Side-chain replacements in a nanobody against a bacterial HPt domain

Our starting design is a 120-residue nanobody that sits against the helices of a bacterial HPt domain-containing protein, mainly through its CDR1 and CDR3 loops. All the structures and binding effects we discuss are computed predictions, not measurements.

The target sequence: MIDWRRVNELKDEIGEEDFGEVAEIFLEEVDEVIARLRSSPDPALYEQDMHFLKGSALNLGFRGLSEICGQNETDAANGQGHQIQLEPVFTTYEQSKLEFMTKC

The starting binder: QLQLQESGPGLVKPSETLSLTCTVSGGLIELIQGYWGWIRQPPGKGLEWIGHITYEGSPKYNPSLENRVTISVDTSKNQFSLKLSSVTAADTAVYYCARVRYVRLIFDHRGQGTLVTVSS

This is the structural model for those sequences.
């Protein structure tokens, strides 16, 4: 779900105080995208939304989320956006966020 | 805390290239998703979006400037930059670097700004 080696390397690289602010920025922005996908899903935006979520997740070590969003991005890019199920994105994010907040 | 700081010459001659660098501290460009961008404010006028870039190097530019503007990112230095070619007096402005949020395209972190004057 989370690549904890990546998370700890980032904490060491940028410092724990700065990492906390970076993590807050990450969570706030991902929360906003997730909220829009829940309330007003628009398949025309899936490719760019999944790209954003994949990139955000990959770089902060949310490996489970990045993998799901990567597949969804590919499907949207290939004209298969209608097949995308958003619930796995929501569930994986919420589980990853809970784990992250508990251990950070 | 995430901070952005502009640097570069404050005076540029007409027809030359305006070149600015933004140094990001308190975070890493590749970690804080969204866009890394440049805006300017000519004296007595409103803010004008110049362009932005993803950490991956994918830029977007204001169509009115795109023939003259290049934005680049160097994640190894945690910096991104602006080059605006063939400047005239109309390019005199306070230039700001900023982080632009993906969802609402708002500037949530911005530098102090640097005045660049185009004059002979």

Numbering is sequential along each chain, not by an antibody scheme. In the binder's CDR1, L28, L31 and I32 cover a hydrophobic patch formed by target L10, I14, V22 and I25. In CDR3, R99 pairs with target E29, R101 and R104 pair with target E32, and Y102 lies against target V33, Q48 and F52. Each step modifies the best design so far, which we call the reference.

1. Predicted binding worsens with L31F, Q33V and Y102R. In the reference, binder L31 touches target L10, binder Q33 lies across target F52, G55 and S56, and binder Y102 hydrogen-bonds to target Q48 and D49. The variant cannot be placed reliably, so we cannot say which contacts suffer.

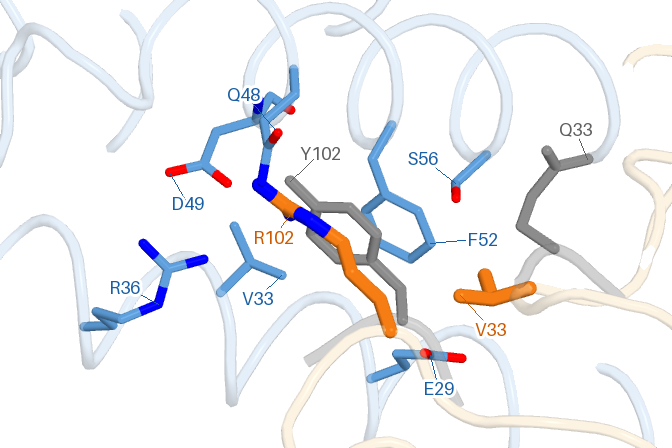
Y102R and Q33V laid onto the reference pose near target Q48, D49, F52 and S56, with old side chains gray, new ones orange and target residues blue. Here and below, any dashes link polar atoms that lie close in one sampled model; only those that persist from model to model count as bonds in the text.

2. Against the target, the E30Y variant is predicted to perform better than the reference. This CDR1 position keeps its backbone hydrogen bond to target N59, and tyrosine adds a hydrogen bond to target E13. A neutral donor plausibly suits that acidic neighbor better than another negative charge. We carry E30Y forward.

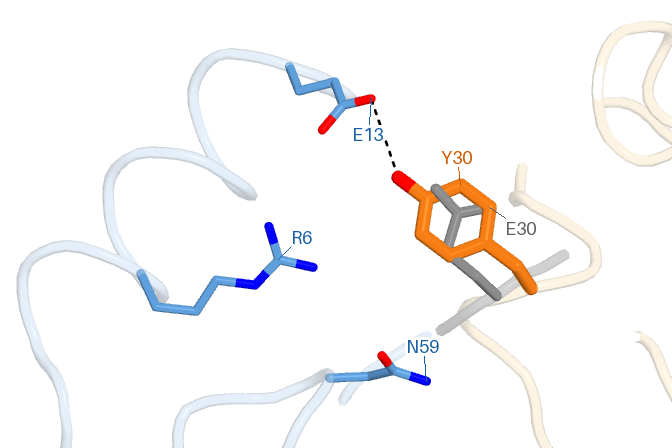
E30Y with target R6, E13 and N59.

3. Applied to the new reference, L31F, Q33V and Y102R are expected to strongly disfavor complex formation. The original residues pack against target L10, N59 and the surface around F52, while the variant has no dependable pose. Having tyrosine at binder position 30 does not rescue this combination.

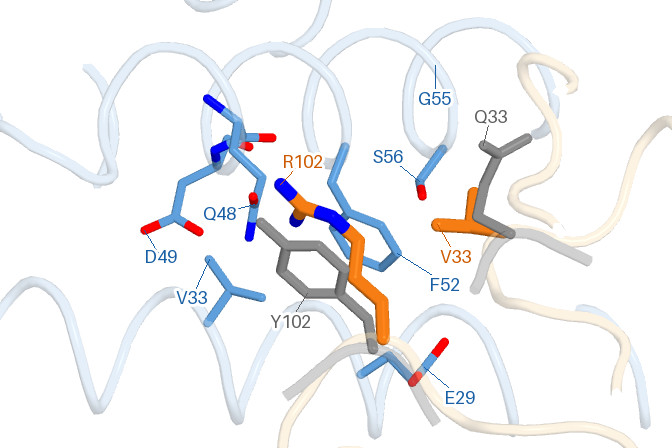
Y102R and Q33V overlaid on the reference pose beside target D49, F52, G55 and S56.

4. When G34N is applied, modelled contact with the target weakens. This CDR1 glycine only grazes target E29 and F52. Asparagine may fit poorly in that space, although the variant's placement is too uncertain to show it.

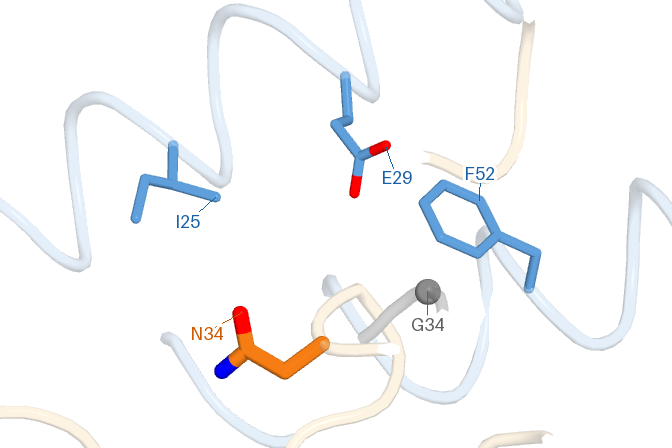
G34N laid onto the reference pose, with target I25, E29 and F52.

5. Computed binding with L31Y, Q33V and E56L worsens sharply. Besides altering two CDR1 packing residues, this removes the CDR2 carboxylate that hydrogen-bonds to target H51, a bond leucine's side chain cannot make. Without a trustworthy pose, we cannot apportion the loss.

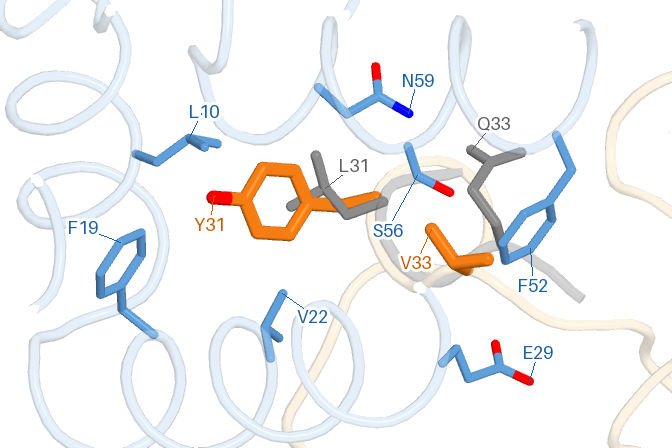
Q33V and L31Y on the reference pose, with target L10, F52, S56 and N59.

6. The R104S variant performs far better than the reference in the predictions. A CDR3 salt bridge to target E32 disappears, and serine hardly reaches that residue, but binder V103 gains packing against target R36. Perhaps the bridge is dispensable because binder R101 also pairs with E32, and a small neutral residue lets the loop settle near the positive R36. We keep R104S.

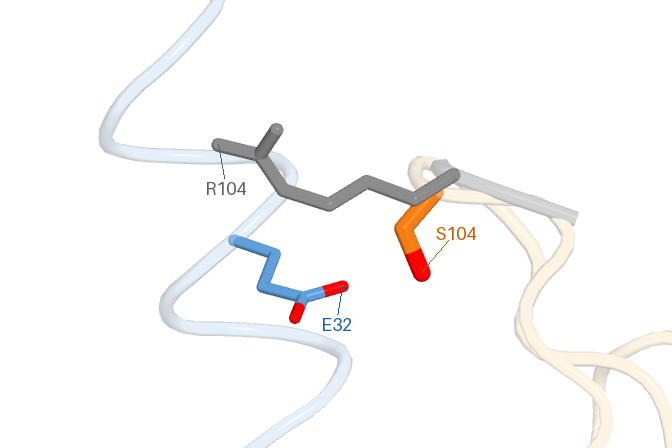
R104S beside target E32.

7. Y102R alone is predicted to strongly disfavor complex formation. Arginine retains the backbone hydrogen bond to target E29 and contact with F52, but loses tyrosine's packing against target V33 and D49 and its hydrogen bonds to Q48 and D49. Binder R101 and V103 also lose packing against target E29 and R36, respectively. The aromatic ring and its hydroxyl appear to seat this whole stretch of CDR3.

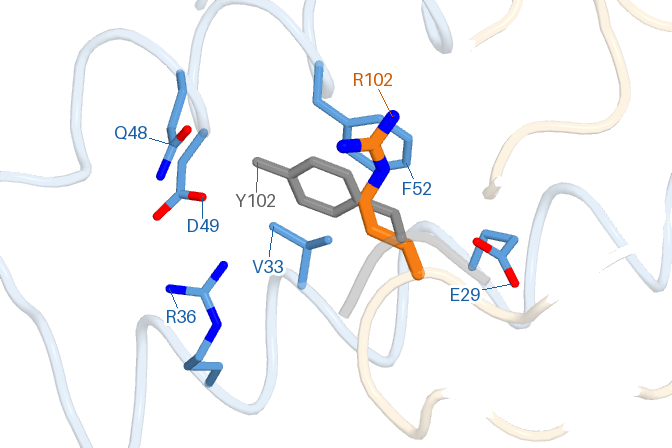
Y102R among target E29, V33, R36, Q48, D49 and F52.

8. When Y30F, L31I and R101F are applied, binding is expected to weaken greatly. In the reference, binder Y30 and L31 meet target N59, and binder R101 forms salt bridges with target E28 and E32. Phenylalanine cannot supply that charge, which is one possible cause, but no clear pose emerges.

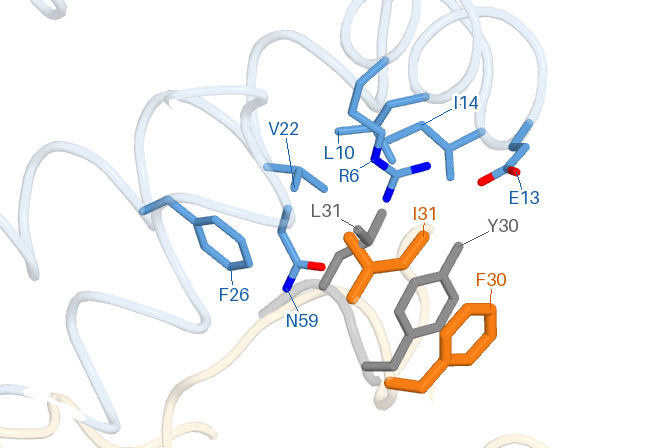
L31I and Y30F with target L10, E13, I14 and N59.

9. Predicted binding falls steeply with Y30N, I32V and Y102R. Valine shortens the CDR1 side chain resting on target V22 and I25, and asparagine removes a ring near target N59. The new contacts are uncertain, though step 7 suggests Y102R could be enough to explain the loss.

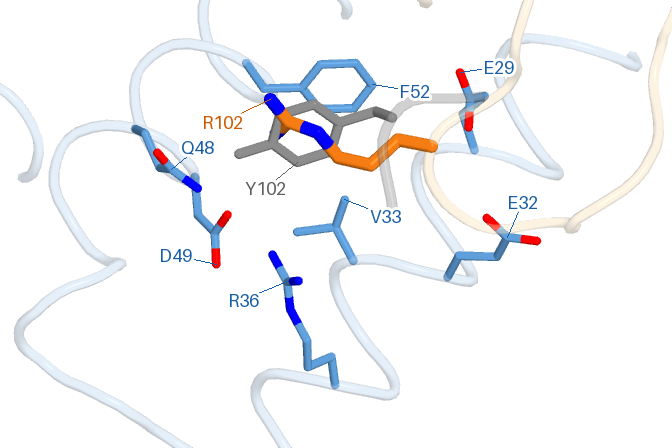
Y102R overlaid on the reference pose near target V33, Q48, D49 and F52.

10. The variant with G26R, I32L and R99S is computed to perform far worse than the reference. It adds bulk where glycine skims target D18 and V22, reshapes the contact with target V22 and I25, and removes the charge paired with target E29. Any of these could matter, and the pose is unresolved.

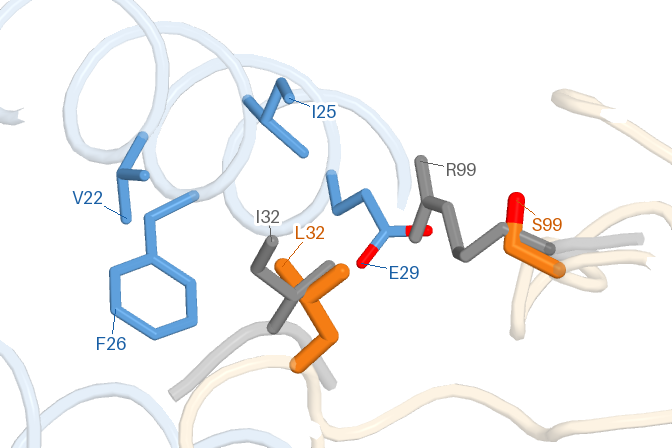
I32L and R99S with target V22, I25, F26 and E29.

11. L31F by itself likely disfavors complex formation, according to the prediction. Leucine touches target L10 and N59, while phenylalanine also reaches I14, V22 and L60. The contacts alone do not explain the loss. The ring may crowd the site, so notice that touching more need not mean fitting better.

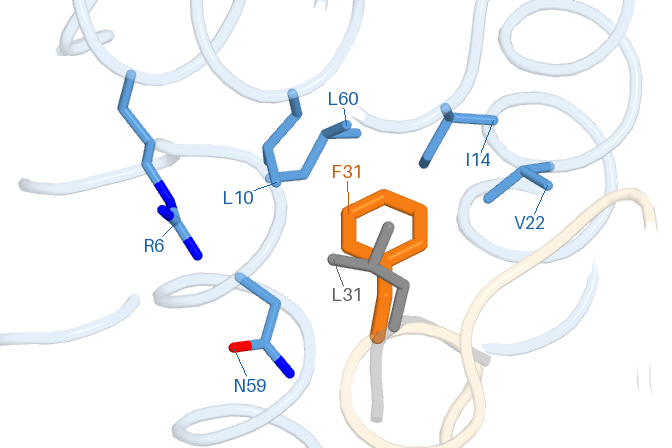
L31F among target L10, I14, V22, N59 and L60.

12. When S104Q is applied, modelled binding weakens substantially. Serine just brushes target E32, and glutamine finds no lasting partner on the target. With both arginine and glutamine ranking far below serine, we can infer that this position prefers a short side chain, and that neutrality alone is not enough.

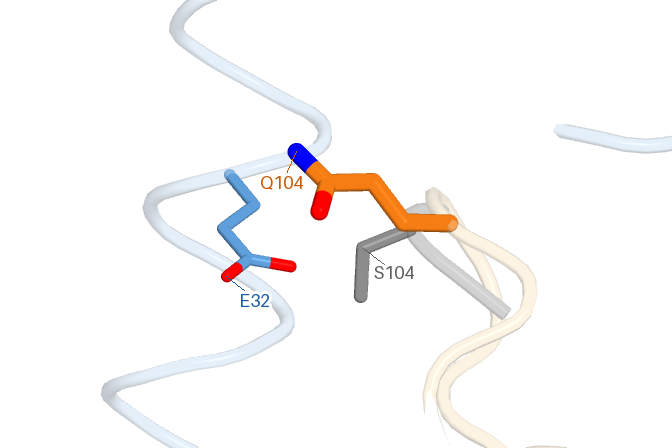
S104Q beside target E32.

13. Expected binding with R101Y worsens greatly. The binder's arginine bridges target E28 and E32 and lies against E29, whereas the tyrosine variant has no reliable placement. This single replacement suggests that the acidic stretch needs a positive partner here.

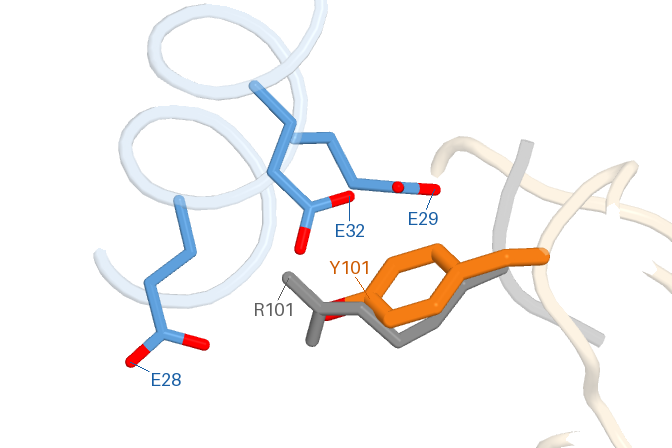
R101Y laid onto the reference pose, with target E28, E29 and E32.

14. The variant with L31V, G34S and V103I is predicted to outperform the reference. Binder V31 still touches target L10 but lets go of N59. Binder S34 gains a hydrogen bond to target E29, and binder I103 keeps valine's contacts with target E32, V33 and R36. Elsewhere, binder R99 gains packing against target I25, while binder R101 loses its packing against target E29. Serine may be small enough to fit where asparagine seemingly does not, but no replacement earns the credit alone. We carry all three forward.

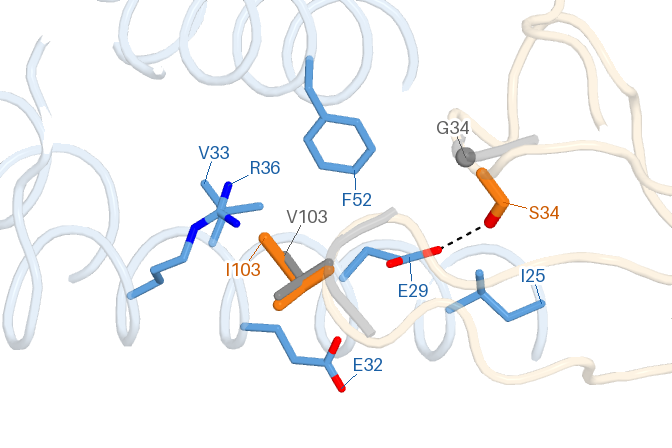
V103I and G34S with target E29, E32, V33, R36 and F52.

15. I103P is expected to heavily disfavor complex formation. Isoleucine rests against target E32, V33 and R36, and the proline variant cannot be positioned with confidence. Proline restricts the backbone and lacks an amide hydrogen, so it may distort CDR3 right beside binder Y102.

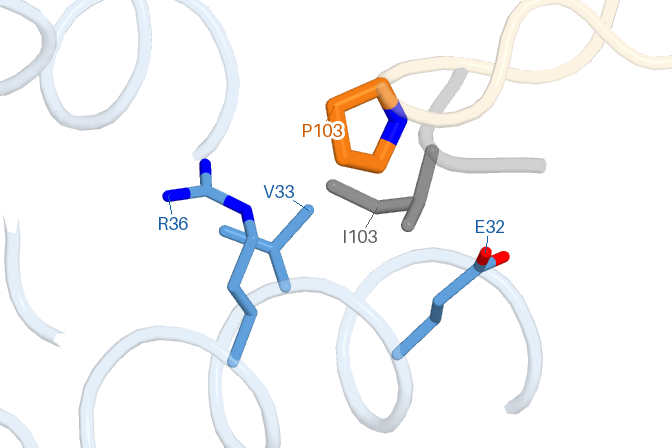
I103P with target E32, V33 and R36.

16. When G26L, R99F and Y102R are applied, predicted binding weakens severely. These add bulk near target D18 and V22, remove the arginine now bridging target E28 and E29, and again give up the tyrosine bonded to target Q48 and D49. The variant's pose is uncertain, and we cannot separate the effects.

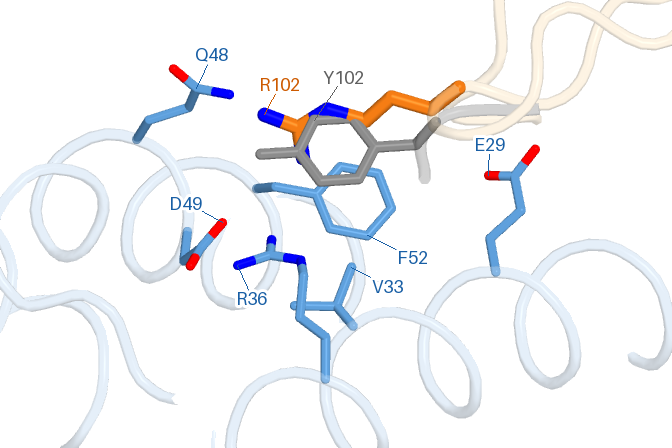
Y102R with target E29, V33, Q48, D49 and F52.

The best design overall comes from step 14 and carries E30Y, L31V, G34S, V103I and R104S. Its predicted binding is far better than the start's, and its interface is modelled with confidence.

The final binder: QLQLQESGPGLVKPSETLSLTCTVSGGLIYVIQSYWGWIRQPPGKGLEWIGHITYEGSPKYNPSLENRVTISVDTSKNQFSLKLSSVTAADTAVYYCARVRYISLIFDHRGQGTLVTVSS

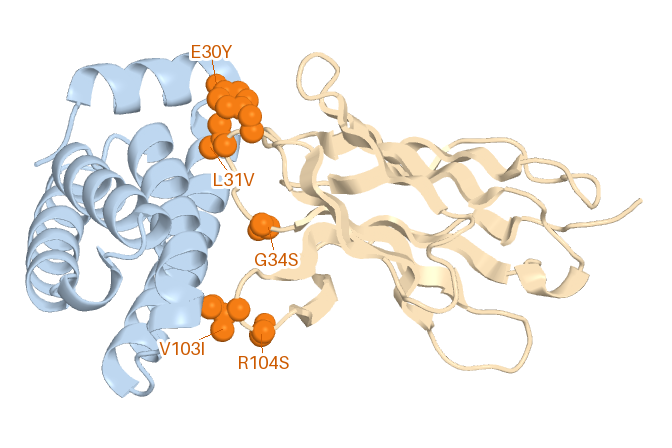
The whole final complex, with the target pale blue, the binder pale orange and side chains that differ from the start as orange spheres.

So what does this target want? In the binder's CDR3, the predictions favor arginines at 99 and 101 facing target E28, E29 and E32, and tyrosine at 102 to pack against target V33 and F52 while bonding to Q48 and D49. The evidence is clearest for 101 and 102. They also favor a branched hydrophobic residue at 103 and a small serine at 104.

In CDR1, they favor tyrosine at 30 near target E13 and, less certainly, aliphatic residues at 31 and 32 and a small hydrogen-bond donor at 34. Binder Q33 and E56 contact the target around F52 and H51, though neither is tested alone. The predictions argue against phenylalanine at binder position 31, asparagine at 34, losing the charge at 101, arginine at 102, proline at 103 and long side chains at 104, even one that offers a salt bridge.